Antibody Fv design against a bacteriocin immunity protein

The target is a bacteriocin immunity protein from Lactobacillaceae, possibly a single domain of it. The site is a mostly helical surface rich in aromatic side chains, along with several lysines and arginines.

Target sequence: MFKTADKRKYLLDFLEKHPNLNHDEKKVISDTINSLNEPKVLPYREMTAMTNELQKLSLYGKLSDDGKILLKQLNRSNWFFGLYYNIRFFG

Starting Fv: VH: EVQLVESGGGLVQPGGSLRLSCAASGYTYNNYVTHWVRQAPGKGLEWVGMILISDGKTRFNPNFKDRFTISADTSKNTAYLQMNSLRAEDTAVYYCATEFVGDLIIEYWGQGTLVTVSS VL: DIQMTQSPSSLSASVGDRVTITCKSSQSIYDSDYDVDLLAWYQQKPGKAPKLLIYWADYLQSGVPSRFSGSGSGTDFTLTISSLQPEDFATYYCQQAYSVPFTFGQGTKVEIK

In silico complex, binder last:
């Protein structure tokens, strides 16, 4: 669920299935995929950084329809992770 | 640059109360968990509790039997440890420290503040 | 609660020595969702706060010299200092983050011989 390999695979699959992503979106996603390939990376921090970059693109009106789909999926995934962490450690 | 500064330590009589503060800077406060950890003189480290800054939920080491509470004021980037019904065995240096939420890595620590509980 | 037991409680060593400190948890601290062992190592010098050295058993904290390394899994963990330096004389603590309450080992004091 929170493994680096799962997150990297998710982003690779998203790029393959969404060829209409714009240049800025592809760069943000590709940079994140490359960062996730580094040894001993902190995957949650990398995915949060990517989500923040996509939100910046949204603020400037630069997010395509497919970019909006990705951001919505990332926000939902972050919500589920937050719930899991909260329940496990804060009860 | 991440900085944490504890304050409010001092001498207090048994049965008394004391509130410690942990002022934070250099990071987005709402993205972190604040931990309190104490160390009795010449002894090891003991986890006291934590607060999830984003929603204010807390969790405690059961050894403190509801004598301690943790709160935060996000407008001041400051967490508090309220200690009540203090005992001699609560004498320790109290540290605050931070975790980027979810990492389970207690990464940055303040310098600590000394609490002495003595007659 | 998960108890953390360090060995040895103290040791004496010379500059240049290889130093090994062990930490044993009372139950497994491997987390299948994080895919890591939730074990940290801290260094503490007198009058100072603990300083994080290693997190998730074998991840080196930024700014920590590469002579420090962590290893182990499940219940058995090791901190290694490959060539002890004068600034490494300190007390070392392991800490689990698998479950609340988070707990520390009792400490290992590394002294100059």
């Amino acid at each position: 669920m929170f493994k680096t390999a799962d997150k990297r695979k998710y982003l690779l699959d998203f790029l393959e299935k969404h060829p209409n992503l714009n240049h800025d979106e592809k760069k943000v996603i590709s940079d994140t995929i490359n960062s996730l390939n580094e040894p001993k990376v902190l995957p949650y921090r990398e995915m949060t950084a990517m989500t923040n970059e996509l939100q910046k693109l949204s603020l400037y009106g630069k997010l395509s329809d497919d970019g909006k789909i990705l951001l919505k999926q990332l926000n939902r995934s972050n919500w589920f992770f937050g719930l899991y962490y909260n329940i496990r450690f804060f009860g | 640059e991440v900085q944490l500064v504890e304050s409010g330590g001092g001498l207090v009589q048994p049965g008394g109360s004391l509130r410690l503060s942990c002022a934070a800077s250099g990071y987005t406060y709402n993205n972190y968990v604040t931990h309190w950890v104490r160390q009795a003189p010449g002894k090891g480290l003991e986890w006291v509790g934590m607060i999830l800054i984003s929603d204010g939920k807390t969790r405690f080491n059961p050894n403190f039997k509801d004598r301690f509470t943790i709160s935060a004021d996000t407008s001041k980037n400051t967490a508090y440890l309220q200690m009540n019904s203090l005992r001699a065995e609560d004498t320790a240096v109290y540290y605050c420290a931070t975790e980027f939420v979810g990492d389970l890595i207690i990464e940055y620590w303040g310098q600590g503040t000394l609490v002495t509980v003595s007659s | 609660d998960i108890q953390m037991t360090q060995s040895p409680s103290s040791l004496s060593a010379s500059v240049g020595d290889r130093v090994t400190i062990t930490c044993k948890s009372s139950q497994s601290i491997y987390d299948s969702d994080y895919d890591v062992d939730l074990l940290a190592w801290y260094q503490q010098k007198p009058g100072k706060a603990p300083k994080l050295l290693i997190y998730w058993a074998d991840y080196l904290q930024s700014g920590v010299p590469s002579r420090f390394s962590g290893s182990g899994s499940g219940t058995d963990f090791t901190l290694t200092i490959s060539s002890l330096q004068p600034e490494d004389f300190a007390t070392y603590y392991c800490q689990q983050a698998y479950s609340v309450p988070f707990t520390f080992g009792q400490g290992t004091k590394v002294e100059i011989k």

Every structure and outcome here reflects a computed picture of the interface, and none comes from an experiment. Binder residues are marked heavy or light and are numbered sequentially along each chain. Each step edits the baseline, meaning the best design so far.

Step 1 is heavy Val33Ile/Gly102Arg, a variant predicted to be a stronger binder than the starting Fv. In CDR-H1, isoleucine keeps valine's contacts with target Tyr85 and Phe90. In CDR-H3, glycine only grazes target Phe81 and Tyr85, whereas arginine lies against both and against Gly82. Covering these rings may outweigh the hydrogen bonds that heavy Asp55 and Lys57 lose with target Asn86, though neither edit can be credited alone. Both enter the baseline.

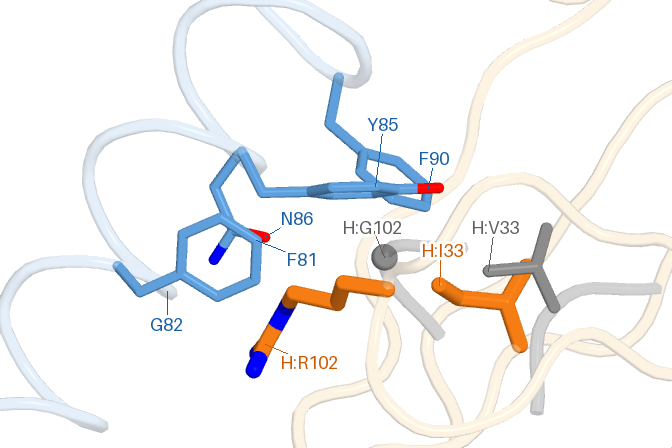
Heavy Gly102Arg and Val33Ile, with old side chains in gray, new ones in orange, and target Phe81, Gly82, Tyr85, Asn86 and Phe90 in blue. Here and below, any dashes link polar atoms that lie close in one sampled model; the text follows the consensus of the predictions, so the two can differ.

Step 2 applies heavy Leu104Tyr/light Asp35Glu, and the edited Fv is expected to bind much less strongly. In the baseline, the CDR-H3 leucine sits against target Tyr85 and Phe89, and the CDR-L1 aspartate against target Lys3. The variant cannot be placed reliably on the target. Tyrosine may be too bulky for the leucine's space, but either edit could be responsible.

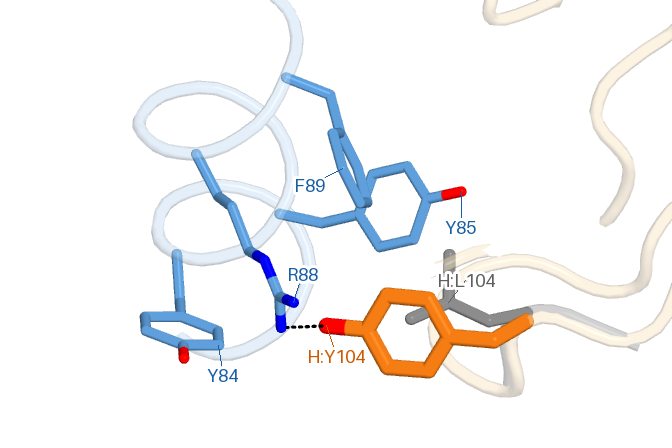
Heavy Leu104Tyr with target Tyr84, Tyr85, Arg88 and Phe89.

In step 3, light Asp58Gln is predicted to hinder binding. This CDR-L2 aspartate forms a salt bridge with target Lys40, while neutral glutamine finds no lasting partner. Heavy Arg102 also loses touch with target Gly82. The missing charge pair is the likeliest cause, and the aspartate stays.

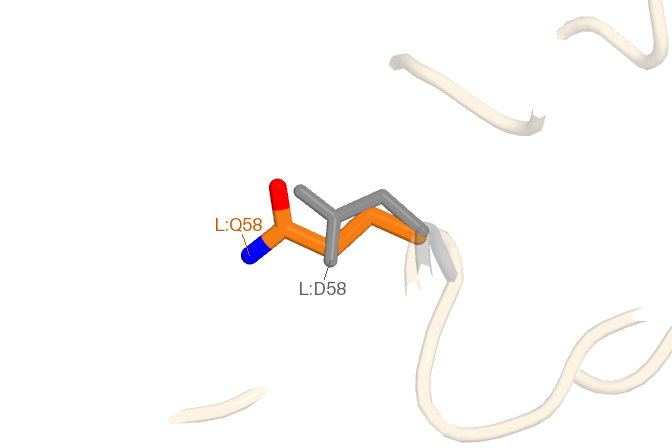
Light Asp58Gln, with the old binder laid onto the new pose and no target residue near enough to draw.

With light Asp31Ile/Asp58Pro in step 4, modelled affinity decreases sharply. The edits remove the acids that pair with target Arg88, from CDR-L1, and target Lys40, from CDR-L2. No dependable binding arrangement emerges. Losing these salt bridges is a plausible reason, and proline may also distort its loop.

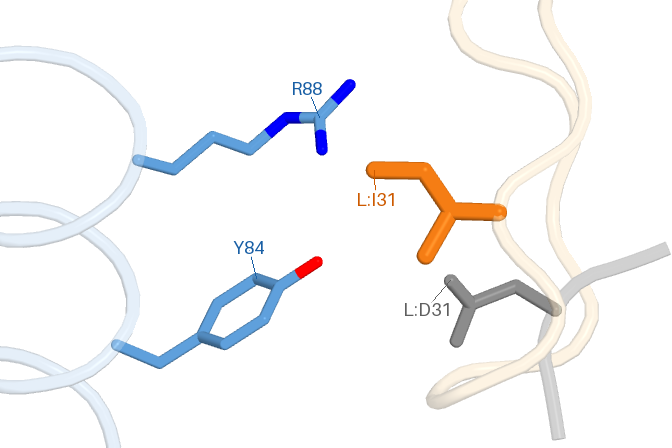
Light Asp31Ile with target Tyr84 and Arg88.

For step 5, light Asp33Phe, the model expects binding to fall. The CDR-L1 aspartate touches target Tyr84 and hydrogen-bonds to it. Phenylalanine reaches target Phe2, Phe81 and Tyr84 but cannot make that bond. Light Asp31 now bonds to target Tyr84 instead, and heavy Arg102 loses target Phe81. The added aromatic contact apparently does not repay the change to the original polar arrangement.

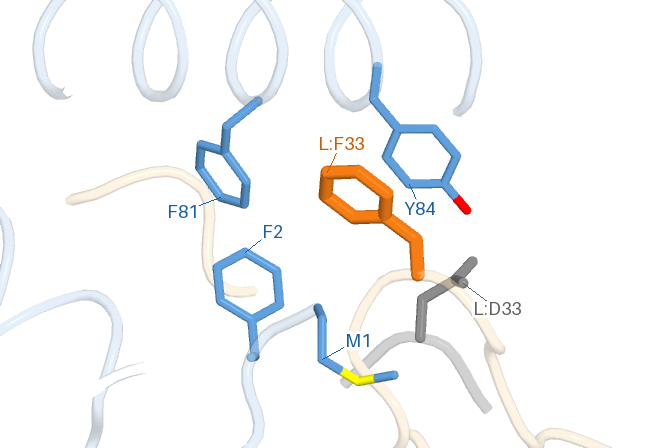
Light Asp33Phe with target Met1, Phe2, Phe81 and Tyr84.

Step 6 is heavy Ile51Val, which, set against the baseline, is predicted to be a much stronger binder. This CDR-H2 position only brushes target Phe90 with either side chain, but heavy Lys57 regains its contact with target Asn86. The smaller residue may let the loop settle differently, although the contacts do not explain so large a gain. The edit joins the baseline.

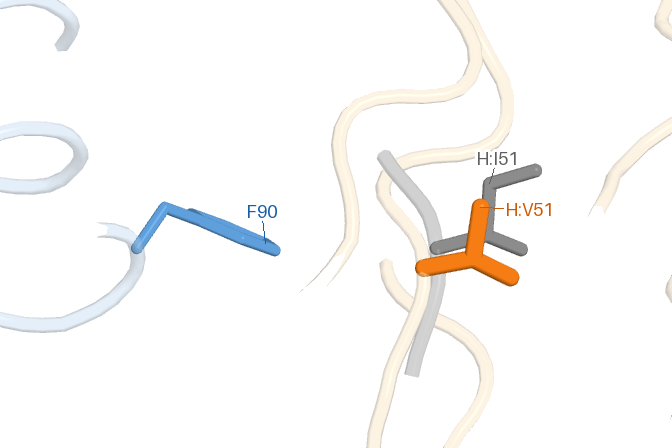
Heavy Ile51Val with target Phe90.

Edited by light Asp33Glu in step 7, the Fv is expected to bind far less strongly. Glutamate keeps the charge and still touches target Tyr84, but it loses the hydrogen bond to that residue and the contact with target Phe2. A new contact between light Tyr98 and target Arg88 does not compensate. Together with step 5, this suggests that the position depends on aspartate's exact reach and bonding geometry.

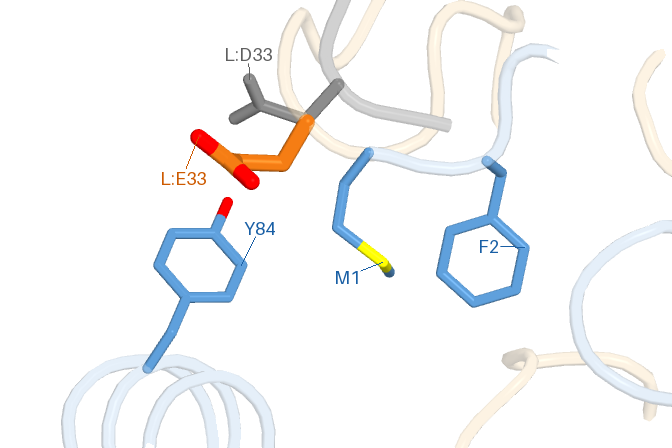
Light Asp33Glu with target Met1, Phe2 and Tyr84.

In step 8, light Tyr55Asn greatly hinders predicted binding. Although it belongs to the framework, this tyrosine rests against target Leu42. With asparagine, the model finds no trustworthy placement for the Fv. A short polar side chain probably cannot replace the ring as a partner for leucine.

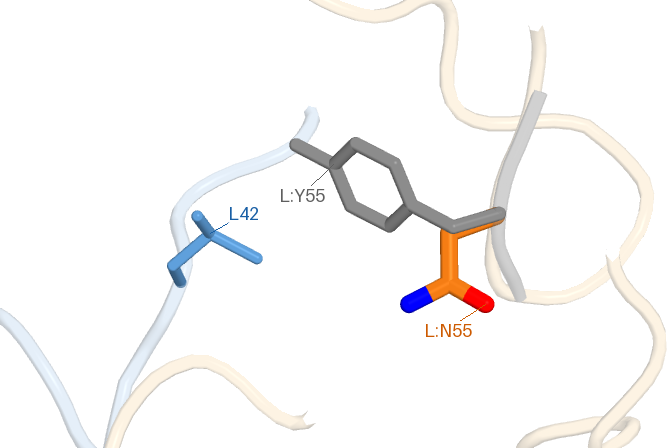
Light Tyr55Asn with target Leu42, the variant laid onto the earlier design's pose.

With heavy Thr58Gly/light Asp35Pro in step 9, affinity is expected to decrease steeply. The CDR-H2 threonine's faint contact with target Phe90 disappears, and proline only skims target Lys3, which the aspartate lies against in the baseline. Heavy Lys57 loses target Asn86, and light-chain contacts with target Pro43 and Tyr44 thin out, while the heavy chain gains contact at target Thr48 and Tyr85. Glycine loosens a backbone and proline restricts it, so either could unsettle its loop.

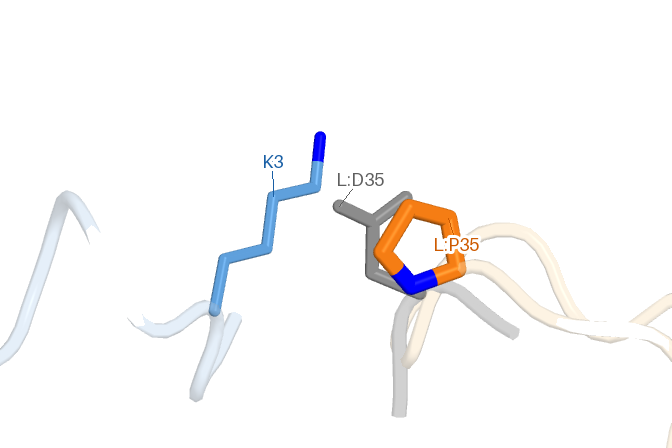
Light Asp35Pro with target Lys3.

For step 10, heavy Val101Gly, the model expects binding to fall a long way. This CDR-H3 valine nestles against target Tyr44, Arg45 and Thr48, whereas glycine barely reaches target Tyr44 and Phe81. Heavy Phe100 also loses target Arg45, and light Trp56 loses target Pro43. The valine seems both to fill space against the helix and to steady its neighbors.

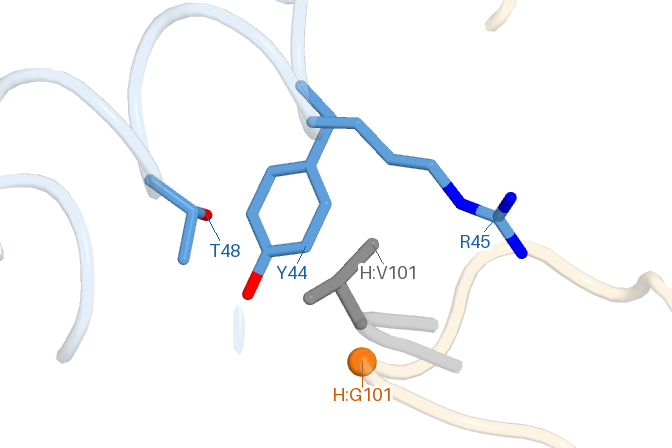
Heavy Val101Gly with target Tyr44, Arg45 and Thr48.

Step 11 is light Tyr59Arg, computed to be a weaker binder than the baseline. The CDR-L2 tyrosine lies along target Lys40 and Leu42, while arginine makes only glancing contact with target Pro39 and Val41. Light Asp58 loses its salt bridge and backbone hydrogen bond to target Lys40, and light Trp56 loses target Leu42. Trading a ring for a positive charge beside a lysine probably disturbs this whole patch.

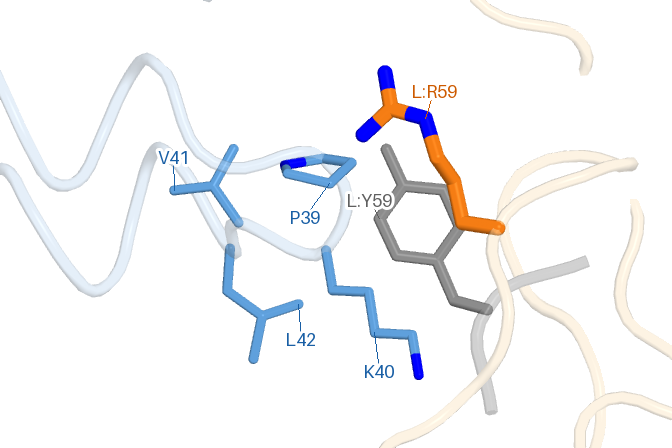
Light Tyr59Arg with target Pro39, Lys40, Val41 and Leu42.

Edited by light Tyr34Leu in step 12, the Fv is predicted to bind much less strongly. The CDR-L1 tyrosine contacts target Tyr44 and Phe81, and the leucine variant has no well-defined position on the target. Hydrophobicity alone appears insufficient where a broad, flat ring meets other aromatics.

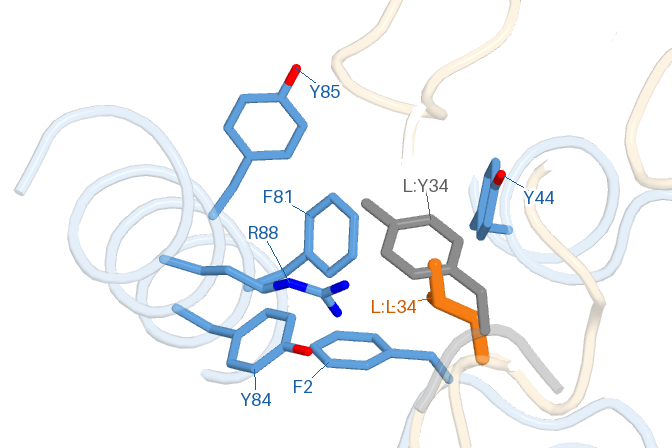
Light Tyr34Leu with target Phe2, Tyr44, Phe81, Tyr84, Tyr85 and Arg88.

In step 13, light Tyr55Trp is predicted to hinder binding severely. Tryptophan still meets target Leu42, but heavy Val101 loses its hold on target Tyr44, Arg45 and Thr48. The larger ring may displace CDR-H3. Since asparagine also fares badly, this framework position seems to need a side chain of about tyrosine's size.

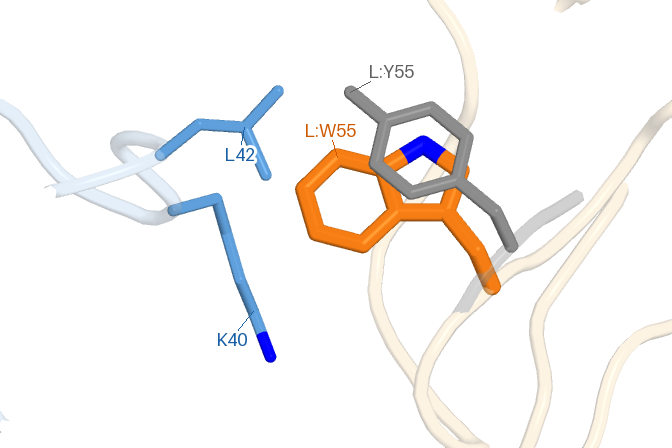
Light Tyr55Trp with target Lys40 and Leu42.

With heavy Leu52Arg/Thr58Lys in step 14, computed affinity decreases greatly. In the baseline, the CDR-H2 leucine presses against target Phe90 and the threonine lies at that ring's fringe. The variant's placement is too uncertain to read contacts from. Long, charged side chains may suit this hydrophobic spot poorly, though their effects cannot be separated.

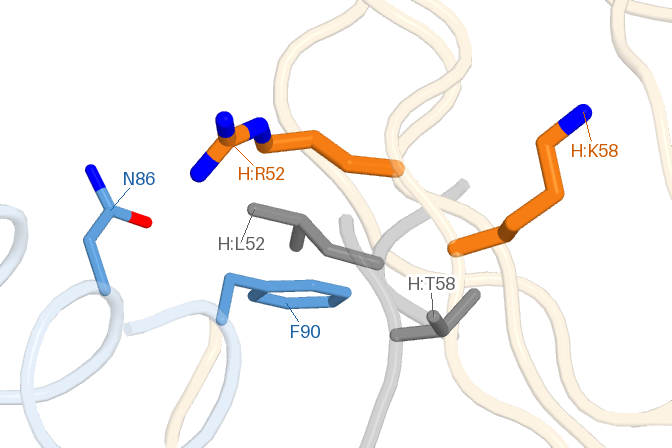
Heavy Leu52Arg/Thr58Lys with target Asn86 and Phe90.

For step 15, heavy Arg102Lys, the model expects binding to fall. Lysine keeps the charge and the contacts with target Phe81 and Tyr85, and adds a hydrogen bond to target Asn86, but it loses target Gly82. Arginine's flat guanidinium group probably covers this part of the helix better than lysine's narrow tip.

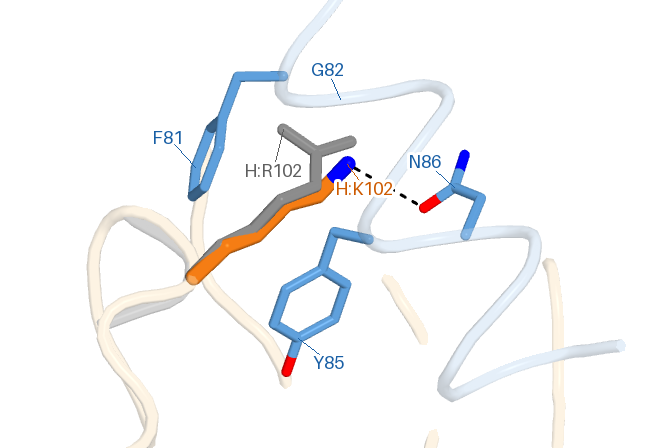
Heavy Arg102Lys with target Phe81, Gly82, Tyr85 and Asn86.

Step 16 is heavy Thr58Arg/light Tyr34Asp, predicted to be a far weaker binder than the baseline. The threonine hardly touches target Phe90, while the tyrosine engages target Tyr44 and Phe81. No reliable complex is found. Step 12 suggests that losing the ring could be enough, although the arginine may contribute.

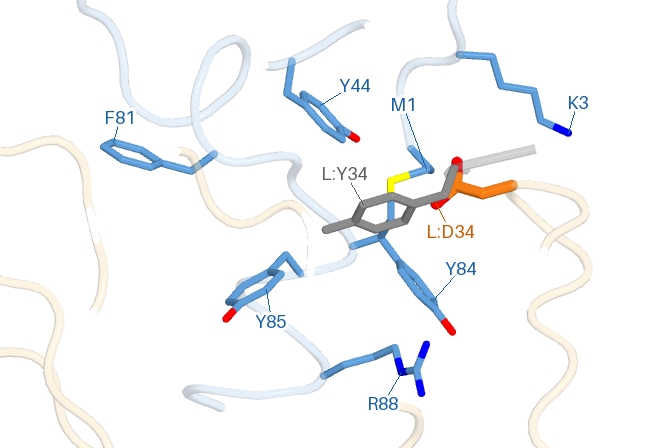
Light Tyr34Asp with target residues including Tyr44, Phe81, Tyr84 and Tyr85.

Edited by heavy Arg102Gly/light Ala97Asp in step 17, the Fv is expected to bind far less strongly. Glycine gives up arginine's contacts with target Phe81, Gly82 and Tyr85, and only grazes target Thr48 and Tyr84. In CDR-L3, where alanine scarcely reaches target Phe89, aspartate forms a salt bridge and a backbone hydrogen bond with target Arg88. The Fv also sits differently on the target, so the new bonds seem to come at the expense of the overall fit. Neither edit is kept.

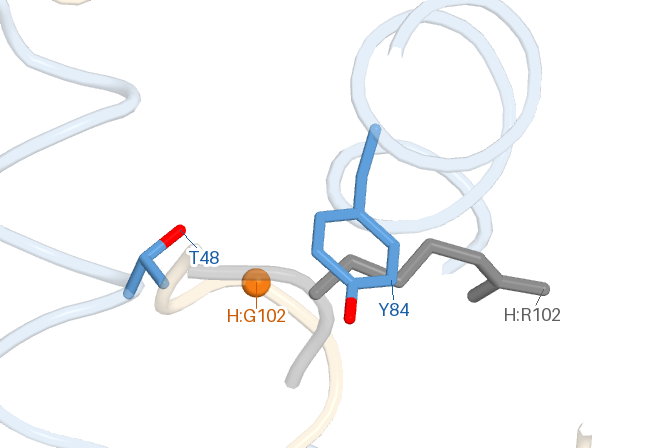
Heavy Arg102Gly with target Thr48 and Tyr84, the old binder laid onto the new pose.

The best design is the baseline from step 6, carrying heavy Val33Ile/Ile51Val/Gly102Arg and an unchanged light chain. It is predicted to bind far more strongly than the start, and its interface is modelled with confidence.

Final Fv: VH: EVQLVESGGGLVQPGGSLRLSCAASGYTYNNYITHWVRQAPGKGLEWVGMVLISDGKTRFNPNFKDRFTISADTSKNTAYLQMNSLRAEDTAVYYCATEFVRDLIIEYWGQGTLVTVSS VL: DIQMTQSPSSLSASVGDRVTITCKSSQSIYDSDYDVDLLAWYQQKPGKAPKLLIYWADYLQSGVPSRFSGSGSGTDFTLTISSLQPEDFATYYCQQAYSVPFTFGQGTKVEIK

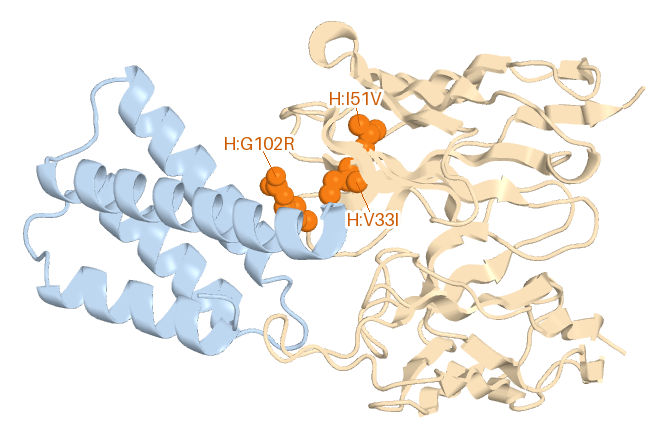
The whole final complex, with the target in pale blue, the binder in pale orange and the side chains that differ from the start as orange spheres.

The predictions favor a binder that covers this target's aromatic surface with closely fitted side chains. Heavy Ile33, Met50, Leu52 and Leu104, with light Val100 and Phe102, provide hydrophobic contact around target Tyr85, Phe89 and Phe90. CDR-H3 does best with valine at heavy 101 and arginine at heavy 102, and valine is preferred to isoleucine at heavy 51, just off the interface. Tyrosines are favored at light 34, against target Tyr44 and Phe81, and at light 55 and 59, around target Leu42.

The favored design also meets the target's basic residues with acids: light Asp58 for target Lys40, light Asp31 for target Arg88, and heavy Asp103 and Glu107 for target Arg45. Light 33 is best left as aspartate, bonded to target Tyr84. The predictions argue against removing the light-chain salt bridges, resizing the contact tyrosines, putting glycine or proline into the contact loops, or adding positive charge near target Lys40 or Phe90, though some of that evidence comes from paired edits. Even swaps that preserve charge or aromatic character can cost predicted affinity when they change a side chain's shape.